# Minibinder interface review: a DUF1508 domain-containing protein

The site on this DUF1508 domain-containing protein from Bacteroidota poses a problem of mixed chemistry. Its strands and loops place small and hydrophobic residues close to charges of both signs, so a binder has to cover nonpolar surface while accommodating polar groups that would otherwise face water.

Target sequence, which may be one domain of the protein: MAKFVISKRTNGEFQFSLKDDSGKILLGSEGYTTHAAVKNGVESVKKNALIEAHIEKKESSNGKFFFNVKASNGQVVATSHLHDTDAHRAEIIEAIKEAEHAPVEDETV

Starting minibinder, 79 residues: QEELRRQMAEIRAKLRFRLRPILEDEEKEEMDEMSSEAFVEAFRRLRAENGLDDPAAVAREEALAARLAELAKLLKANQ

Co-folded model of the target and the binder:
Amino acid sequence: MAKFVISKRTNGEFQFSLKDDSGKILLGSEGYTTHAAVKNGVESVKKNALIEAHIEKKESSNGKFFFNVKASNGQVVATSHLHDTDAHRAEIIEAIKEAEHAPVEDETV
Amino acid sequence: QEELRRQMAEIRAKLRFRLRPILEDEEKEEMDEMSSEAFVEAFRRLRAENGLDDPAAVAREEALAARLAELAKLLKANQ
């Protein structure tokens, strides 16, 4: 089962990742300045990961595949790693639909 | 002074996020410790090496890099 992990970087920024059972990072966030902001980011992913129109598929110029999860206002709230194939990207897009019910492990508390 | 540092940190966070598809936590920590000039150089190199060079995105990113350089100059002038 996928889970969110909230952490605080040494520079003081908060961030989250969505990880699968093996600890593989499915999505990564930007840095946030407050704990409240990073928690709002997690809730945004839970809502938007289910919305196909908010999944922005992208391809790097060297032929790799990734995607962004966008909020309703068009902001990118999370992004995937580069994947070698469209099929691998599609697997991750399907996997992040679990985010709606994923537990949140807050390592900052 | 504090406002300049806040704006610079915000820009660095936006540029770093643009590299999120390829950055691991250790690499993020390394970039956080760079001067503004070194940061921009590393950002451009990694963007190019990994094909993250969509023209519209590059244009926005270069505007941010120019703003970061401007803010760094202002911060030094206010020392």

All structures here are computed, and every effect on binding is assessed from those models rather than measured.

In the starting model, binder helix 1 and the loop after it lie against target residues G28 to E30 and V76 to L82. Helix 2 faces target R9, T10, N11 and Q15, and a later binder loop reaches target S61 and F66. Each variant is made from, and compared with, the baseline, meaning the best design up to that point.

## Helix 1 and the adjoining loop

P21E is predicted to be strongly deleterious. In the baseline, this loop proline nestles among target F66, T79, H81 and L82, and its backbone hydrogen-bonds to H81 and L82. The variant yields no reliable binding geometry, so its contacts cannot be read. Plausibly, a flexible, charged side chain is a poor substitute for a compact nonpolar ring that also shapes the loop. The starting design remains the baseline.

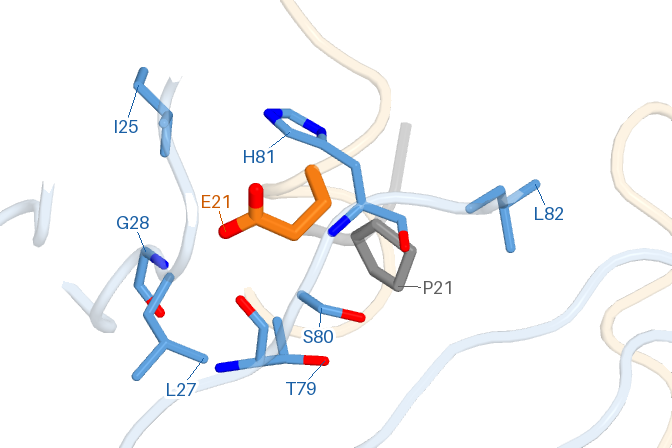
P21E laid onto the earlier design's pose near target T79, H81 and L82, with the old side chain gray, the new one orange and target residues blue. Here and below, any dashes link polar atoms that lie close in one sampled model; the discussion ignores those that don't recur across predictions.

R20Q, in helix 1, is predicted to be beneficial. Glutamine rests against target G28 and T79 just as arginine does. Elsewhere, binder E29 trades its salt bridge with target R9 for a hydrogen bond to the backbone of target T10. The local contacts do not explain the gain, though a shorter, uncharged side chain may be easier to accommodate here. R20Q is carried forward.

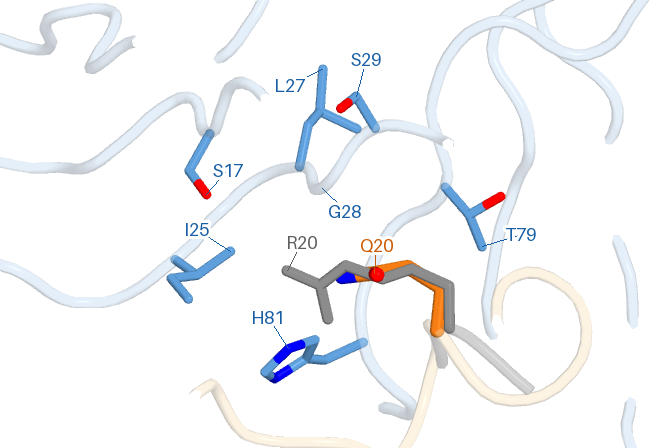
R20Q with target G28, S29 and T79.

With A13R, also in helix 1, the modelled interaction gets much stronger. Alanine only grazes target E13, whereas arginine forms a salt bridge with it and lies against both E13 and G31. Binder E29 also settles against target T10, while binder K28 loses a backbone hydrogen bond to target R9. The likely source of the gain is a side chain with the reach and charge to engage the target glutamate. The baseline becomes R20Q+A13R.

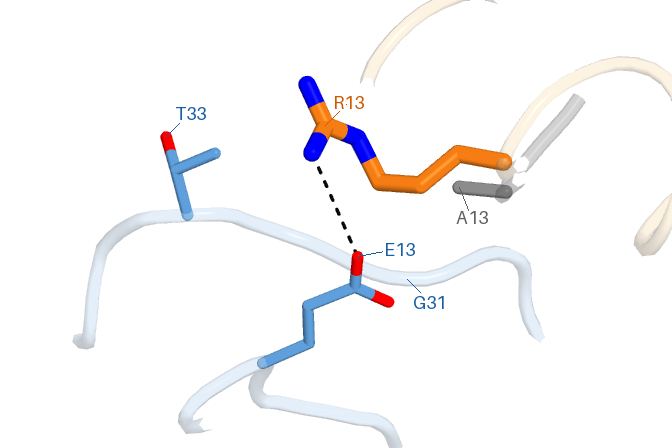
A13R with target E13, G31 and T33.

## Helix 2 beside target R9 and N11

D32E is predicted to destabilize the complex. The binder's aspartate makes a salt bridge with target R9 and sits against target N11, to which it hydrogen-bonds. Glutamate keeps only marginal contact with N11. Binder K28 also loses its hydrogen bond to target Q15 and ends up near the like charge of R9. Since the edit preserves charge, the extra methylene probably carries the carboxylate out of position. D32 stays.

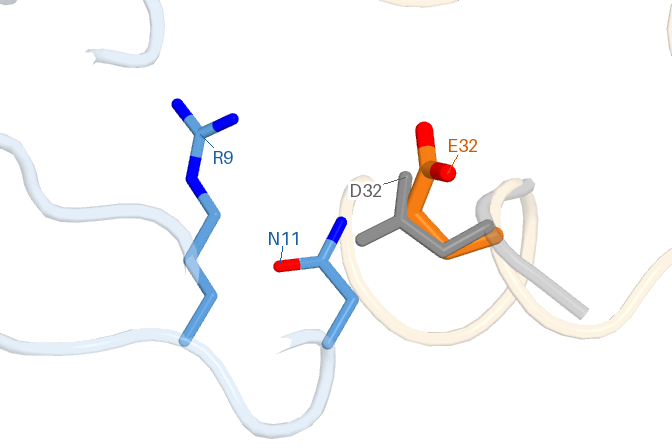
D32E with target R9 and N11.

## The binding face of helix 1

The predicted effect of F17K is strongly negative. Phenylalanine spreads across target S29, E30, V76, A78 and T79, and of these lysine reaches only V76. In helix 2, E29 gains contact with target R9 and K28 loses its hydrogen bond to target Q15. A narrow, charged chain appears unable to cover the patch as a broad aromatic ring does. The baseline keeps F17.

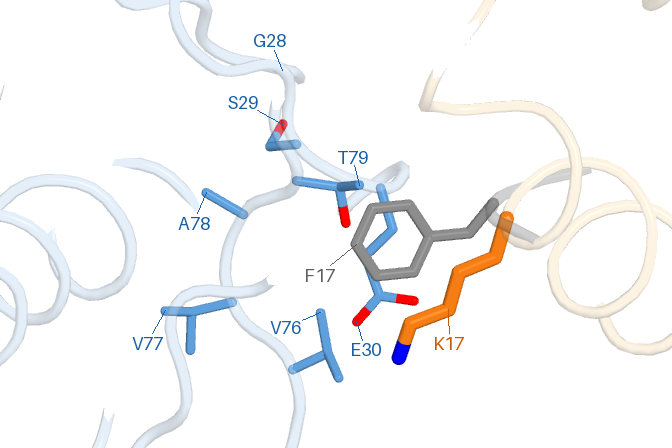
F17K with target S29, E30, V76, A78 and T79.

Q20L makes the modelled interaction much weaker. Leucine retains the contacts with target G28 and T79 and adds S29, but binder F17, a helical turn away, loses touch with target A78 and T79. One reading is that the branched side chain crowds this part of the interface, so that an added contact comes with a poorer overall fit. The edit is not kept.

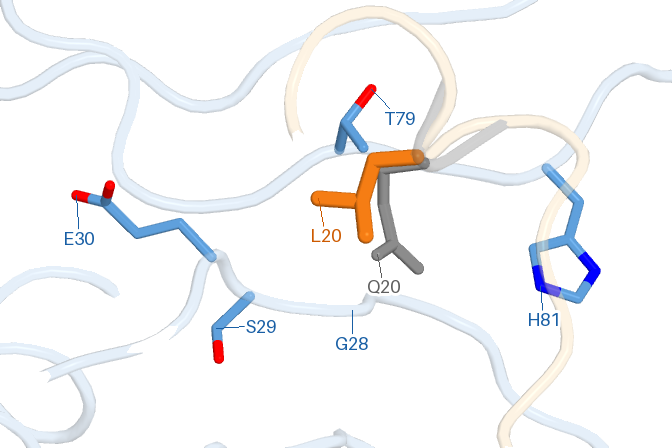
Q20L with target G28, S29, E30 and T79.

R16N is predicted to be neutral. Binder R16 has mixed surroundings: it forms a salt bridge with target E13 but also lies against the positively charged target R9. Asparagine gives up both interactions and merely brushes R9. Losing an attraction and a repulsion together may roughly cancel out, and the baseline is unchanged.

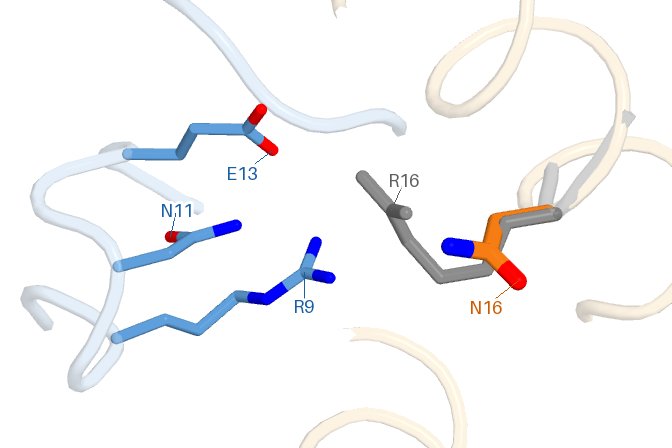
R16N with target R9, N11 and E13.

R16L is predicted to stabilize the complex. Like asparagine, leucine loses the salt bridge to target E13, removes the like-charge pairing and hardly meets target R9, so contacts do not explain why the two variants differ. Leucine favors helices much more than asparagine does, and it may relieve the repulsion while still supporting helix 1. The baseline becomes R20Q+A13R+R16L.

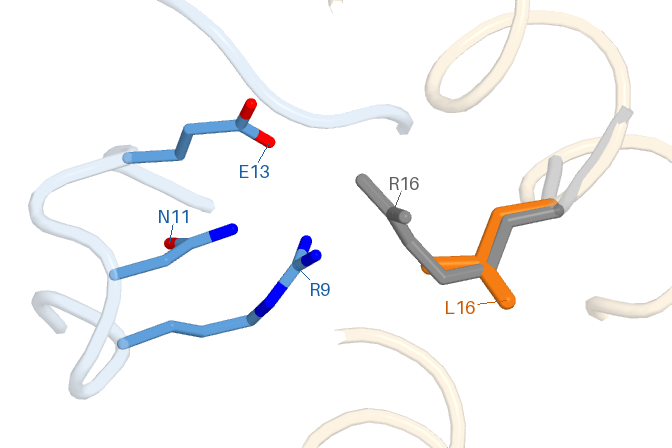
R16L with target R9, N11 and E13.

## The loop facing target F66 and L82

P21F is predicted to destabilize the complex severely. Phenylalanine touches target T79, S80 and H81, but it lacks proline's contacts with F66 and L82, including the backbone-to-backbone hydrogen bond with L82. Elsewhere, binder D25 loses a hydrogen bond to target Q15 and the backbone of binder G51 gains one to target S61. As glutamate also fares badly here, the position seems to depend on proline's size and backbone geometry more than on hydrophobicity alone. P21 is retained.

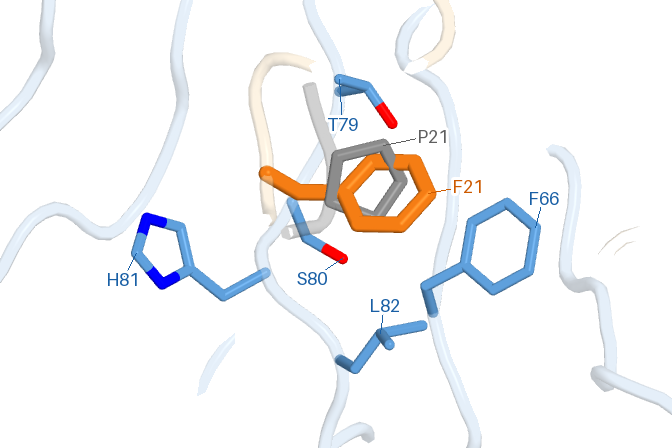
P21F with target F66, T79, S80, H81 and L82.

## The polar face of helix 2

K28Y leaves the modelled interaction about as strong as before. Tyrosine preserves lysine's hydrogen bond to target Q15 and also leans against R9 and Q15. Meanwhile, binder D25 exchanges its own hydrogen bond to Q15 for a salt bridge with target K19. The added surface and rearranged polar contacts bring no clear net gain, so K28 remains in the baseline.

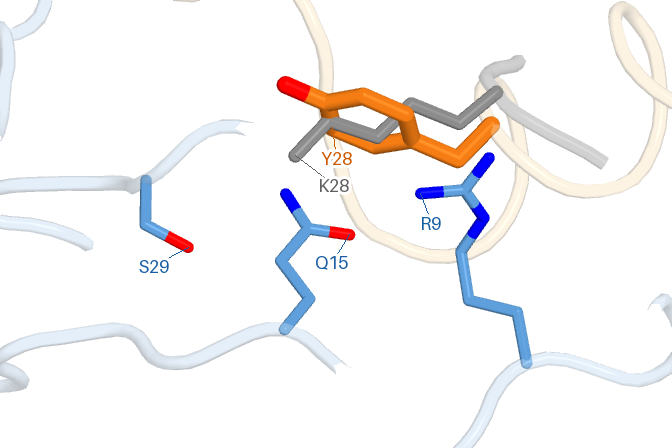
K28Y with target R9, Q15 and S29.

For D25E, the predicted effect is neutral. Either acid hydrogen-bonds to target Q15, and the variant adds a hydrogen bond from the backbone of binder G51 to target S61. The same lengthening that is costly at binder position 32 is tolerated here, perhaps because the flexible glutamine partner can meet a carboxylate at either distance. The edit is not carried forward.

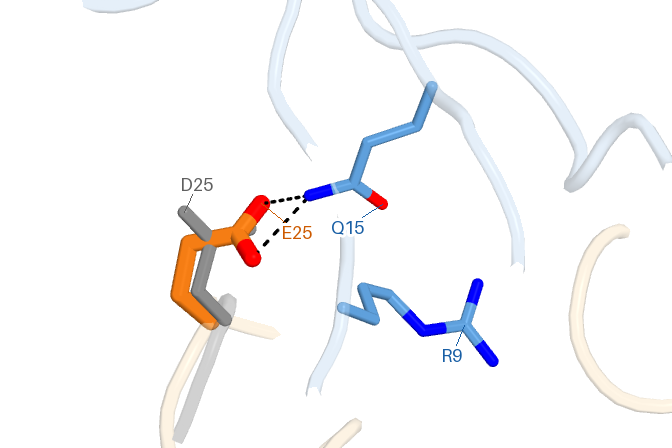
D25E with target R9 and Q15.

E29D is also predicted to be neutral. The shorter aspartate still touches target T10 and hydrogen-bonds to it, but loses glutamate's bond to the T10 backbone. Binder K28 gains contact with target R9, and binder G51 again adds a backbone hydrogen bond to target S61. These shifts may offset the loss, or the lost bond may contribute little. The baseline keeps E29.

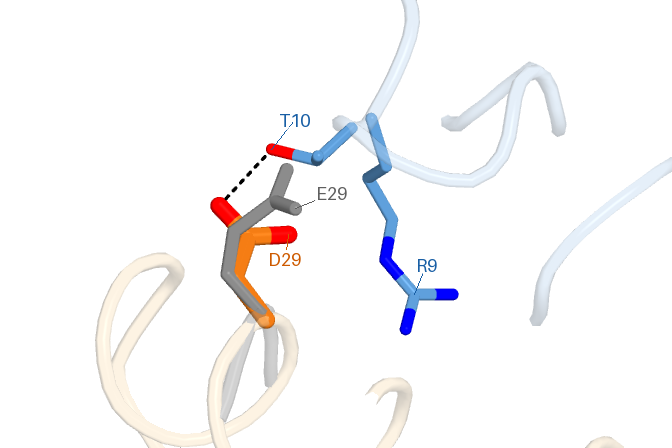
E29D with target R9 and T10.

## The loop facing target S61

G51Q is predicted to be deleterious. Glutamine keeps glycine's backbone-to-backbone hydrogen bond with target S61, adds further hydrogen bonding to that serine and lies against S61 and N62. These richer contacts do not account for the result. Glycine can adopt backbone angles that strain other residues, and the binder loop may need that freedom. G51 stays.

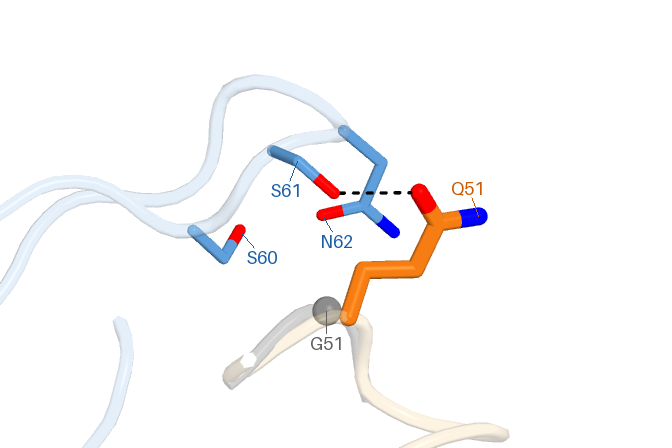
G51Q with target S60, S61 and N62.

## Helix 1 over target G28 and T79

Q20L, this time on the baseline containing L16, has a negative predicted effect. Leucine again adds target S29 to the contacts with G28 and T79, but binder F17 now keeps its own contacts. Disturbance of F17 therefore cannot be the whole explanation, although it may contribute to the larger penalty seen earlier. Leucine's branched, nonpolar shape may itself fit poorly beside S29. Q20 is retained.

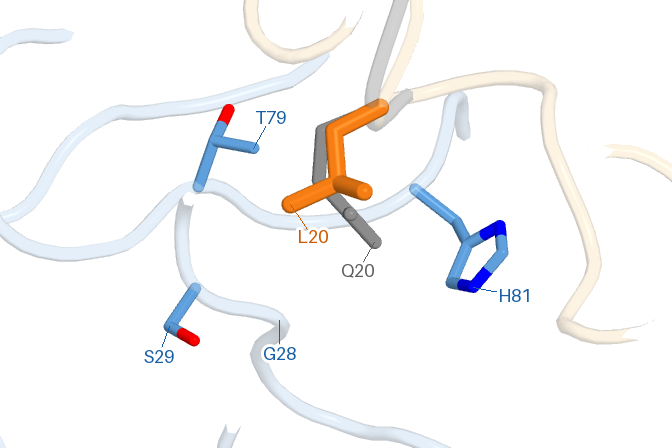
Q20L with target G28, S29, T79 and H81.

With Q20G, the modelled interaction is essentially unchanged. Glycine gives up glutamine's packing against target G28 and T79 and only skims T79, S80 and H81. This suggests that the glutamine side chain adds little, and that its advantage over arginine and leucine comes mainly from avoiding an unfavorable fit. The baseline stays as it is.

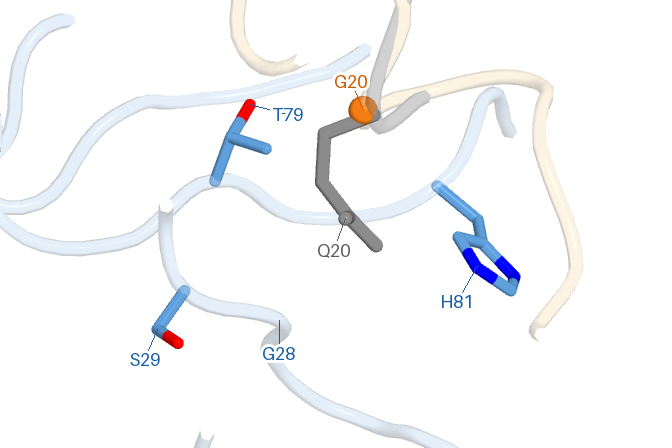
Q20G with target G28, S29, T79 and H81.

F17I is predicted to be highly deleterious. Isoleucine contacts only target E30, giving up S29, V76, A78 and T79. A new salt bridge from binder D25 to target K19 and a backbone hydrogen bond from binder G51 to target S61 do not compensate. Taken with F17K, this implies that the patch needs the ring's reach and flat surface, which a shorter, branched hydrophobe cannot supply. F17 remains.

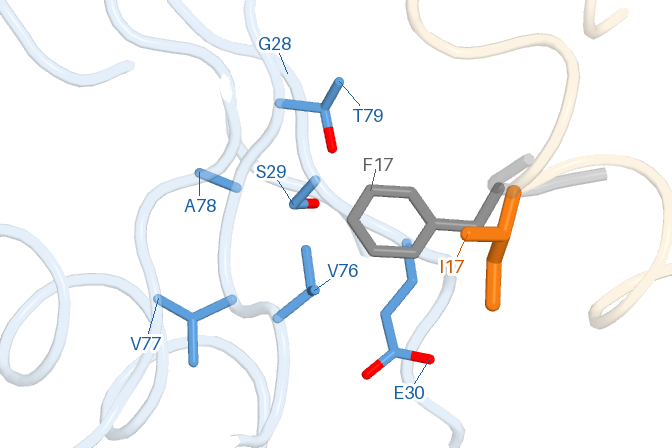
F17I with target S29, E30, V76, A78 and T79.

## The interface as a whole

The best design is A13R+R16L+R20Q, whose modelled interaction with the target is much stronger than that of the starting design. Its interface is predicted with confidence.

Final sequence: QEELRRQMAEIRRKLLFRLQPILEDEEKEEMDEMSSEAFVEAFRRLRAENGLDDPAAVAREEALAARLAELAKLLKANQ

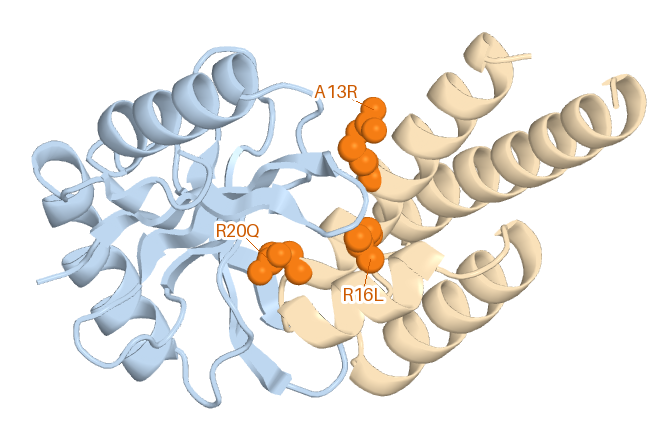
The whole final complex, with the target pale blue, the binder pale orange and the side chains changed by A13R+R16L+R20Q as orange spheres.

The predictions favor a binder built around F17, P21 and R13. The aromatic ring at position 17 covers target S29, E30, V76, A78 and T79, and neither lysine nor isoleucine replaces it. Proline at 21 fits among target F66, T79, H81 and L82 while pairing its backbone with L82, and both glutamate and phenylalanine carry large predicted penalties there. Position 13 is best served by a long, positive side chain that reaches target E13.

Around that core, the models prefer leucine at binder position 16, near target R9, and an unobtrusive residue such as glutamine or glycine at 20, where arginine and leucine are best avoided. They also favor the short aspartate at 32, facing target R9 and N11, and glycine at 51, beside target S61. Binder positions 25, 28 and 29 are more permissive, at least for the edits tried, each of which keeps a hydrogen bond to target Q15 or T10. Added contact alone is a poor guide on this surface: leucine at 20 and glutamine at 51 both touch more of the target, yet both are predicted to weaken binding.